# Pairing a minibinder with an exposed strand of an MTH1187 family protein

An exposed β-strand poses a particular chemical problem. Its backbone offers hydrogen bonds, but water satisfies those too, so a binder also needs side chains that fit the surrounding surface. Here the target was a bacterial thiamine-binding protein of the MTH1187 family, with a site mixing aromatic, aliphatic and charged residues, and the binder was an 87-residue miniprotein. All structures and binding changes below are computational predictions, not experimental observations.

Target sequence: MKVTGMVSITPIGVGMSLSDYIATCVRVLQESGLQCQLHAHGTNVEGDWENLCFALYRCFESLQQQNVRRISLWLKVEMRSDREPSLEAAVRSVEAKLRSEDSL

Starting binder sequence: SEEEDEEEAFAALRAAFEAAVEAFEEALAGEDDESEFEEESSDGSSGRFRKVNLGGVEMLLMLDEDDPNVLTIQIIFDSPDEEEEDE

Backbone model:
Amino acid sequence: MKVTGMVSITPIGVGMSLSDYIATCVRVLQESGLQCQLHAHGTNVEGDWENLCFALYRCFESLQQQNVRRISLWLKVEMRSDREPSLEAAVRSVEAKLRSEDSL
Amino acid sequence: SEEEDEEEAFAALRAAFEAAVEAFEEALAGEDDESEFEEESSDGSSGRFRKVNLGGVEMLLMLDEDDPNVLTIQIIFDSPDEEEEDE
Repeated sequence: MKVTGMVSITPIGVGMSLSDYIATCVRVLQESGLQCQLHAHGTNVEGDWENLCFALYRCFESLQQQNVRRISLWLKVEMRSDREPSLEAAVRSVEAKLRSEDSL
Repeated sequence: SEEEDEEEAFAALRAAFEAAVEAFEEALAGEDDESEFEEESSDGSSGRFRKVNLGGVEMLLMLDEDDPNVLTIQIIFDSPDEEEEDE
């Protein structure tokens, strides 16, 4: 089943510098056959639900290997029965609405 | 052994994601069992959520109030500690 979502992974108890840990997770997500869009508050993902779940577990495993003992994850996910979700299509739909209001 | 502890942690996390899929599919079908989702939070605000605890994995599933196709998941994962053997 194809999904879209946003994931935010927070290593706990590792001090103030998180970017190395986040980069580890983004690499795992990218290597897992997912489309990824990194942004300031997390990473947008698009792909197979089972691949996403497995990639997130690989993120946890990779962080454990870096001595991260506690991890908090937030995931917002969309699944649809009527059509495949798409990050790009969602953005284009909003952009089209904005342009139609300007076209007078 | 450390390999066995890792296998148990993987099994717990996988079971947590499988429970999330099941809960999400039930929400998409539009038929919810009252026993599976709570409709109120502890502070009195409305919301539908389910809490799952599987070994070292704590998961909170929250249904989006405005979009039945959206699920929010919080996962707390505690890495197994080899030094916490029983006494």

At the start, the binder's third strand and its flanking loops, from Asn69 to Ser79, paired backbone to backbone with the target's Arg69 to Met79. Binder Phe77 rested against target Phe60 and Ile71, binder Asp78 formed a salt bridge with target Arg70, and binder Ser79 hydrogen-bonded to target Gln64. Every change below was made in the binder.

## Trial 1: Phe17Leu and Phe77Val

Under Phe17Leu and Phe77Val, the predicted interface became neither stronger nor weaker. In the binder's first helix, Leu17 reached target Cys53, where phenylalanine had made no steady contact. On the strand, Val77 kept target Phe60 and the backbone bond to target Ile71, but lost the packing against that isoleucine. A small gain may have offset a small loss. The starting binder remained the best design so far.

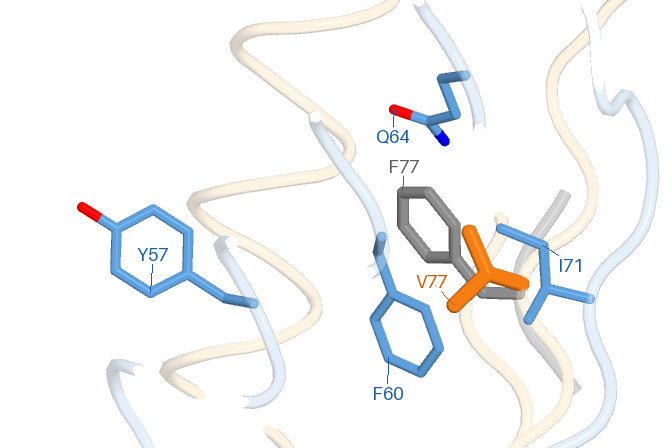
Phe77Val near target Tyr57, Phe60, Gln64 and Ile71, with the old side chain gray, the new one orange and target residues blue. Each close-up shows one of several predicted models, with close polar atoms joined by dashes; some don't hold up in repeat predictions, and the text doesn't count them.

## Trial 2: Val70Tyr and Ile76Glu

Compared with the best design so far, Val70Tyr with Ile76Glu was predicted to bind worse. Binder Val70 had lain against target Lys76, and binder Ile76 against target Ser72, but the variant had no reliable placement. Both changes removed β-branched residues, which generally favor strands, though neither could be blamed individually.

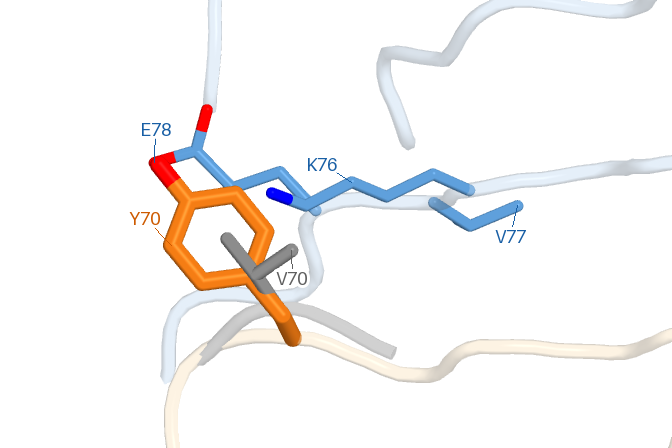
Val70Tyr beside target Lys76, Val77 and Glu78.

## Trial 3: Ile75Leu and Ser79Tyr

Engineered into the best design so far, Ile75Leu and Ser79Tyr loosened predicted binding. Binder Ile75 had both packed against and backbone-bonded to target Leu73, while binder Ser79 had engaged target Arg69 and Gln64. No convincing complex emerged. Leucine's different branching or tyrosine's bulk could have disturbed the pairing.

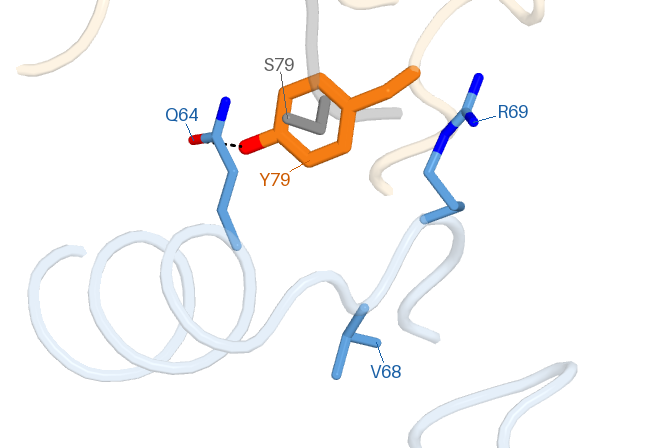
Ser79Tyr with target Gln64, Val68 and Arg69.

## Trial 4: Phe17Leu and Thr72Met

With Phe17Leu and Thr72Met, the modelled association seemed to hold. Leu17 only grazed target Cys53. Met72 kept threonine's contact with target Trp74 and stretched to target Lys76, while binder Phe10 met target Gln64. The added contacts brought no clear benefit, and the changes were not kept.

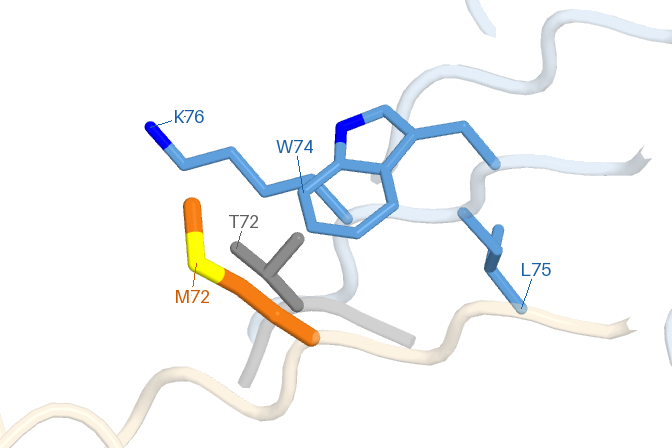
Thr72Met alongside target Trp74, Leu75 and Lys76.

## Trial 5: Phe24Leu and Ile75Met

Following Phe24Leu and Ile75Met, the binder was predicted to bind more weakly, and its position became uncertain. Phe24, in the first helix, had made no lasting target contact, although it might have supported the binder's fold. Ile75 had sat against target Leu73. A second hydrophobic replacement there had now accompanied a loss, hinting that shape mattered as well as greasiness.

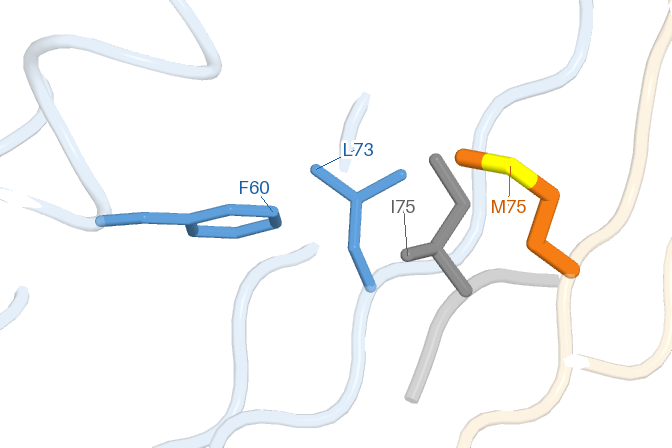
Ile75Met near target Phe60 and Leu73, with the variant laid onto the earlier design's pose.

## Trial 6: Leu28Phe and Ile76Leu

When Leu28Phe and Ile76Leu were tried, binding held steady, per the model. Helix residue 28, previously clear of the target, now lay against its Leu56, Tyr57 and Phe60. Binder residue 76 moved from target Ser72 to Trp74.

The binder shifted, gaining contacts with target Trp49, Cys53 and Met79, but its Val70 and Thr72 lost their packing and its Ser79 lost the bond to target Gln64. This looked like an even trade, and it was not adopted.

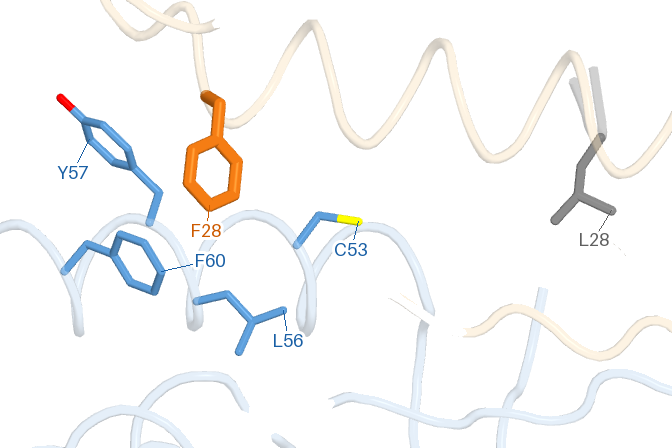
Leu28Phe against target Cys53, Leu56, Tyr57 and Phe60, with the old binder laid onto the new pose.

## Trial 7: Val70Arg and Ile73Phe

Under Val70Arg and Ile73Phe, the computed interface stayed about as strong. The binder adopted a different pose, with residue 73 backbone-bonded to target Val77 instead of Leu75, and its new ring against target Trp49, Val77 and Met79. Arg70 traded target Lys76 for a salt bridge with target Glu78, but also approached target Arg80, where repulsion may have cancelled some benefit. The starting binder stayed in place.

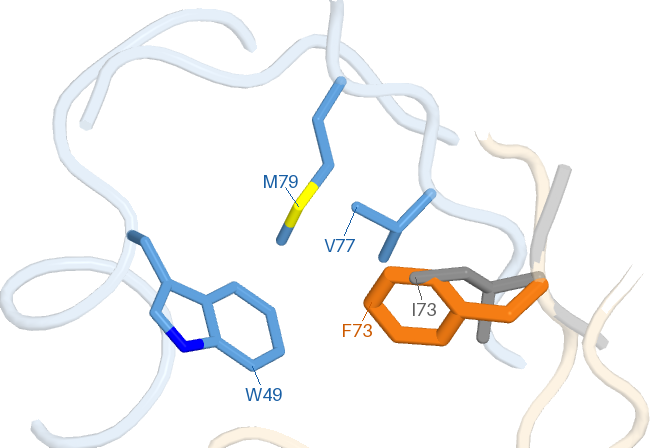
Ile73Phe among target Trp49, Val77 and Met79, with the old binder laid onto the new pose.

## Trial 8: Ile73Val and Ile75Glu

Against the best design so far, Ile73Val with Ile75Glu came out far worse in the prediction. The original isoleucines had paired with target Leu75 and Leu73, respectively, and the variant found no dependable pose. Valine shortened one side chain, but glutamate was the likelier culprit, since stripping water from a carboxylate to set it beside a leucine is costly.

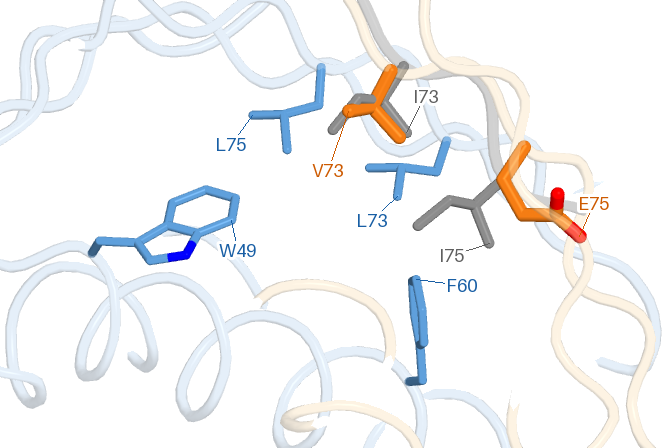
Ile73Val and Ile75Glu near target Trp49, Phe60, Leu73 and Leu75.

## Trial 9: Leu13Ala and Gln74His

Introduced together, Leu13Ala and Gln74His preserved predicted binding. Ala13 touched target Tyr57, a new contact for that helix position. His74 stayed against target Trp74, as glutamine had, and added a hydrogen bond to target Ser72. An imidazole can do both jobs, yet the pair showed no net advantage and was not carried forward.

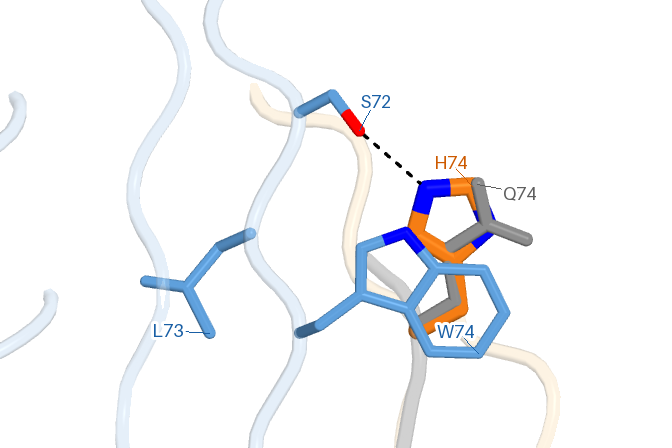
Gln74His next to target Ser72, Leu73 and Trp74.

## Trial 10: Phe10Met and Gln74Phe

With Phe10Met and Gln74Phe, the predicted association seemed unchanged. The pose shifted, and helix residue 10 went from no steady contact to lying along target Tyr57, Glu61 and Gln64. Binder Arg14 also packed against and hydrogen-bonded to target Tyr57. Phe74 simply retained the contact with target Trp74, which apparently accepted several kinds of neighbor. Neither change was retained.

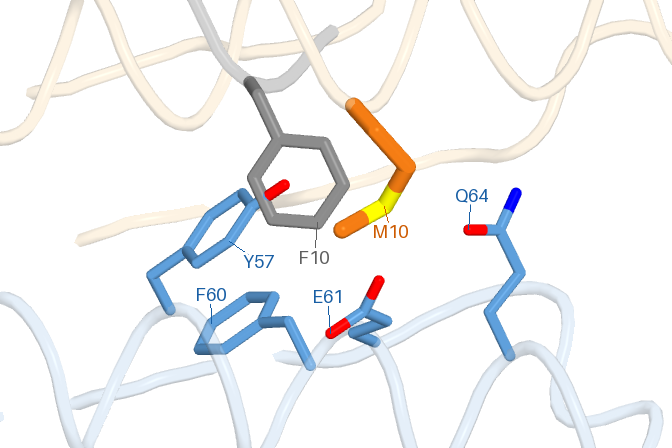
Phe10Met near target Tyr57, Phe60, Glu61 and Gln64.

## Trial 11: Ile75Asp and Phe77Leu

Following Ile75Asp and Phe77Leu, the binder was expected to bind far more weakly. It could not be placed with confidence, whereas the original side chains had covered target Leu73, Phe60 and Ile71. Position 77 had tolerated valine in trial 1, so suspicion fell on the aspartate, another charge in nonpolar surroundings and a poor strand former too.

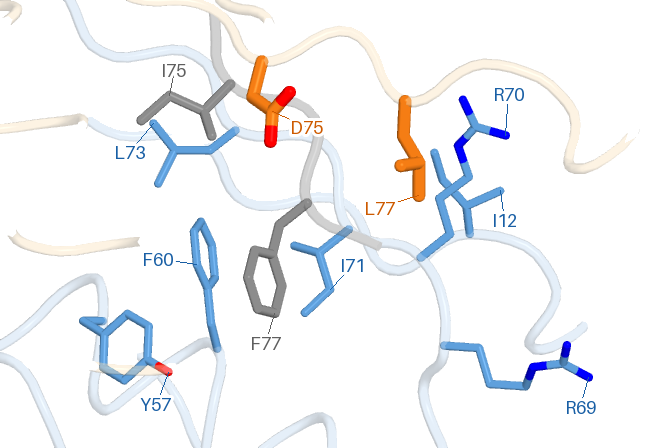
Phe77Leu and Ile75Asp near target Tyr57, Phe60, Ile71 and Leu73, with the variant laid onto the earlier design's pose.

## Trial 12: Glu6Arg and Phe17Met

Trying Glu6Arg and Phe17Met left modelled binding level. Helix residue 6 stayed off the target with either charge. Met17 reached target Trp49, which phenylalanine had not, while binder Ser79 lost its hydrogen bond to target Gln64. As in the leucine variants, a new contact from position 17 came with no overall gain, so the starting binder stood.

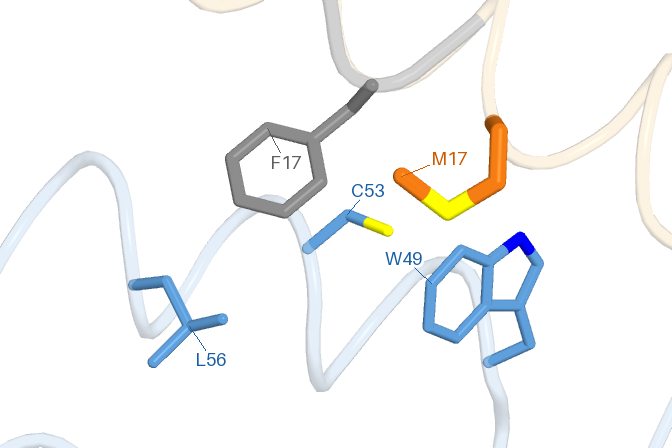
Phe17Met beside target Trp49, Cys53 and Leu56.

## Trial 13: Leu71Glu and Phe77Met

Under Leu71Glu and Phe77Met, the predicted interface became weaker, with no trustworthy pose. Binder Leu71 had paired with target Val77, and binder Phe77 had covered target Phe60 and Ile71. A charge beside the target's valine was a plausible cause, although losing the ring could also have contributed.

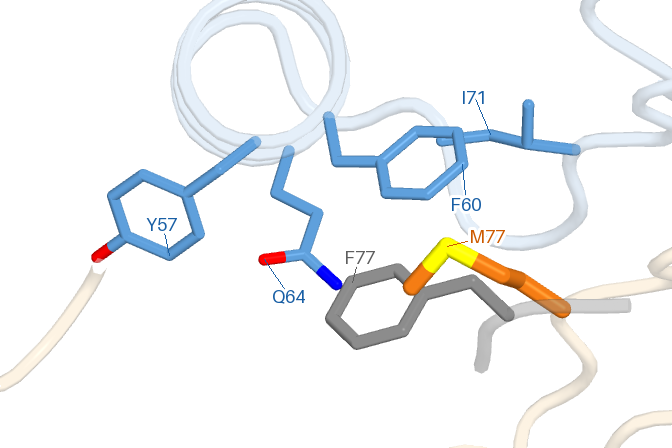
Phe77Met with target Tyr57, Phe60, Gln64 and Ile71.

## Trial 14: Ile73Leu and Gln74His

Relative to the best design so far, Ile73Leu with Gln74His was predicted to bind far better. Binder Leu73 kept the backbone bond to target Leu75 and added side-chain packing against it. His74 again combined contact with target Trp74 and a hydrogen bond to target Ser72, and binder Leu71 gained target Met79.

Since histidine had brought no net gain in trial 9, leucine's fit looked important, perhaps because branching farther from the backbone improved its reach. Neither change was tested alone, however. Both were carried forward in the new best design so far.

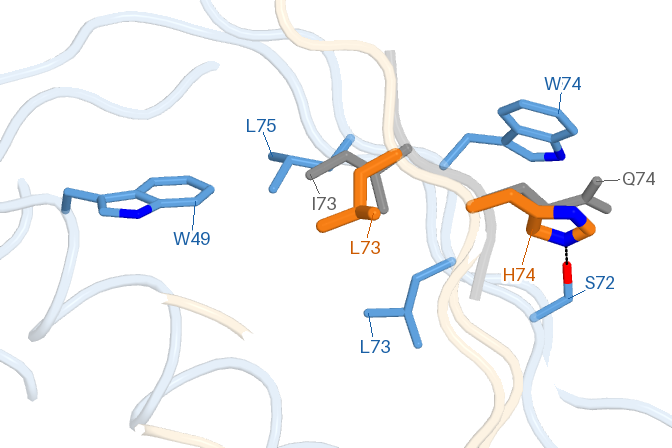
Ile73Leu and Gln74His against target Trp49, Ser72, Leu73, Trp74 and Leu75.

## Trial 15: Asp78Ile and Asp81Glu

Built into the best design so far, Asp78Ile and Asp81Glu greatly loosened predicted binding. Ile78 still touched target Arg70 but could not form aspartate's salt bridge. In the following loop, Glu81 preserved the salt bridge that Asp81 had made with target Arg69. Binder Ser79 gained packing on that arginine, but the binder's helix lost contacts with target Trp49, Cys53 and Phe54. The missing charge at 78 was the most plausible cause, and the pair was dropped.

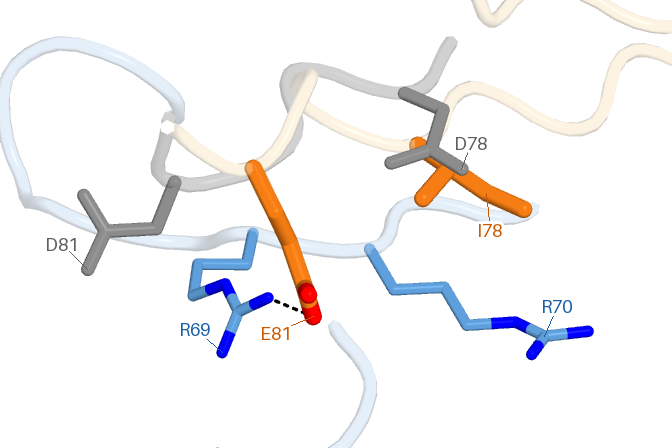
Asp78Ile and Asp81Glu facing target Arg69 and Arg70.

## Trial 16: Ala23Val and Phe77Tyr

With Ala23Val and Phe77Tyr, the modelled association seemed to improve. On the helix, the larger Val23 added target Cys53 to alanine's contact with target Phe54. Tyr77 kept target Phe60 and Ile71, gave up Tyr57 and Leu73, and hydrogen-bonded to target Gln64. Tyrosine plausibly suited this boundary by offering a ring to the nonpolar side and a hydroxyl to the polar one.

Elsewhere, binder Phe24 exchanged target Cys53 for Phe60, and contacts with target Trp74 and Arg80 appeared as some with Trp49 and Phe54 went. The credit could not be divided, and both changes joined the best design so far.

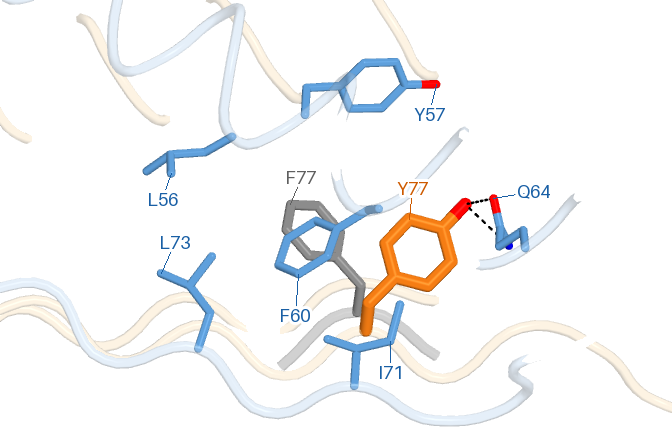
Phe77Tyr among target Tyr57, Phe60, Gln64 and Ile71.

## Trial 17: Ala12Leu and Leu71Met

Following Ala12Leu and Leu71Met, the binder was predicted to bind more strongly. Helix residue 12, previously without a steady contact, now reached target Met1, Met79, Arg80 and Ser81. Met71 retained the packing and backbone bond with target Val77 and extended to target Trp49. Binder Val70 gained target Glu78, while binder Leu13 lost target Met79. Longer nonpolar side chains probably filled this end of the site better, and both were kept.

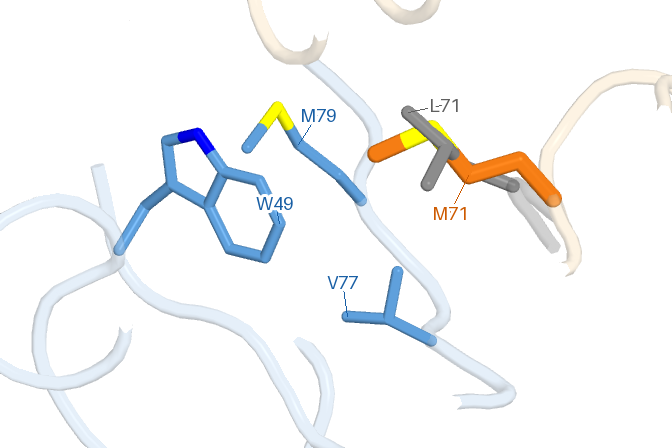
Leu71Met beside target Trp49, Val77 and Met79.

## Trial 18: Ala27Lys and Ser79Ala

When Ala27Lys and Ser79Ala were tried, binding dropped, per the model. Lys27 added target Phe54 to the helix's contact with target Tyr57. Ala79 kept serine's packing and backbone bond with target Arg69, which binder Tyr77 now touched too. These contacts did not explain the loss, though crowding a charge against aromatic rings might have contributed. The trial 17 design stood.

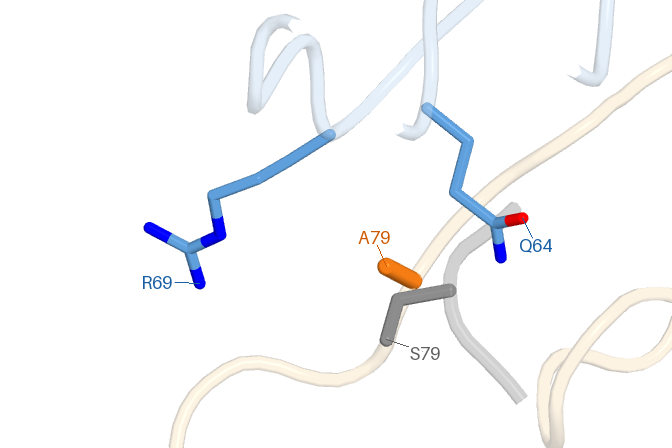
Ser79Ala near target Gln64 and Arg69.

## Trial 19: Asn69His and Thr72Ile

Under Asn69His and Thr72Ile, the predicted interface was about as strong as before. In the binder's loop, His69 kept the backbone bond to target Met79 and the contact with target Arg80. Ile72 lay against target Trp74, as threonine had. Neither offered a new interaction, and neither was kept.

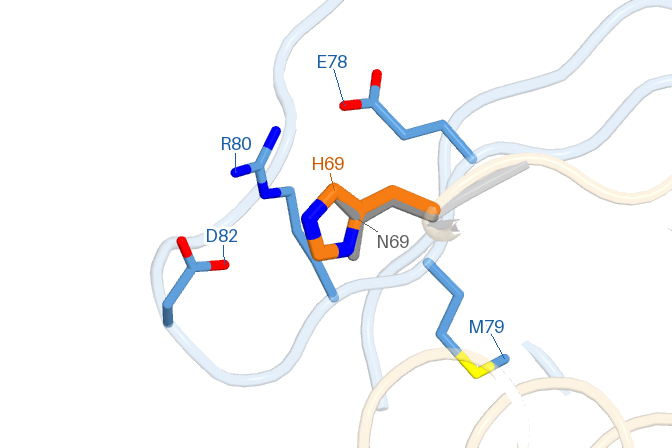
Asn69His alongside target Glu78, Met79, Arg80 and Asp82.

## What this target wants from a binder

The overall best design came from trial 17 and carried Ala12Leu, Ala23Val, Leu71Met, Ile73Leu, Gln74His and Phe77Tyr. It was predicted to bind far better than the starting binder, with a confidently modelled interface.

Final binder sequence: SEEEDEEEAFALLRAAFEAAVEVFEEALAGEDDESEFEEESSDGSSGRFRKVNLGGVEMLLMLDEDDPNVMTLHIIYDSPDEEEEDE

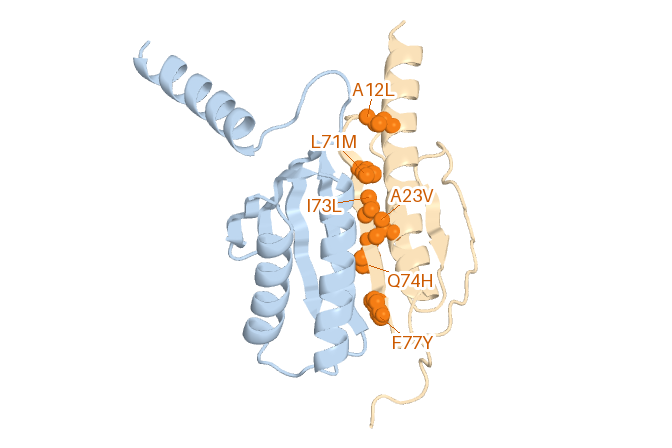
The final complex, with the target pale blue, the binder pale orange and side chains that differ from the start as orange spheres.

The predictions favored a paired strand with well-fitted nonpolar side chains on one face: binder Met71 against target Trp49 and Val77, binder Leu73 against target Leu75, and binder Ile75 against target Phe60 and Leu73. Binder Tyr77 continued that face while hydrogen-bonding to target Gln64. On the other face, binder His74 suited target Ser72 and Trp74, position 72 was permissive, and an acid at 78 complemented target Arg70.

On the binder's helix, the predictions favored nonpolar coverage, with Leu12 near target Met79, Val23 against target Cys53 and Phe54, and Phe24, Ala27 and Leu28 around target Tyr57.

They argued against acids at binder positions 71 and 75, removing the charge at 78, and probably any replacement of Ile75, since every variant that altered it fared worse. Because changes came in pairs, these single-position preferences remain inferences, and extra contacts alone were no guarantee of better predicted binding.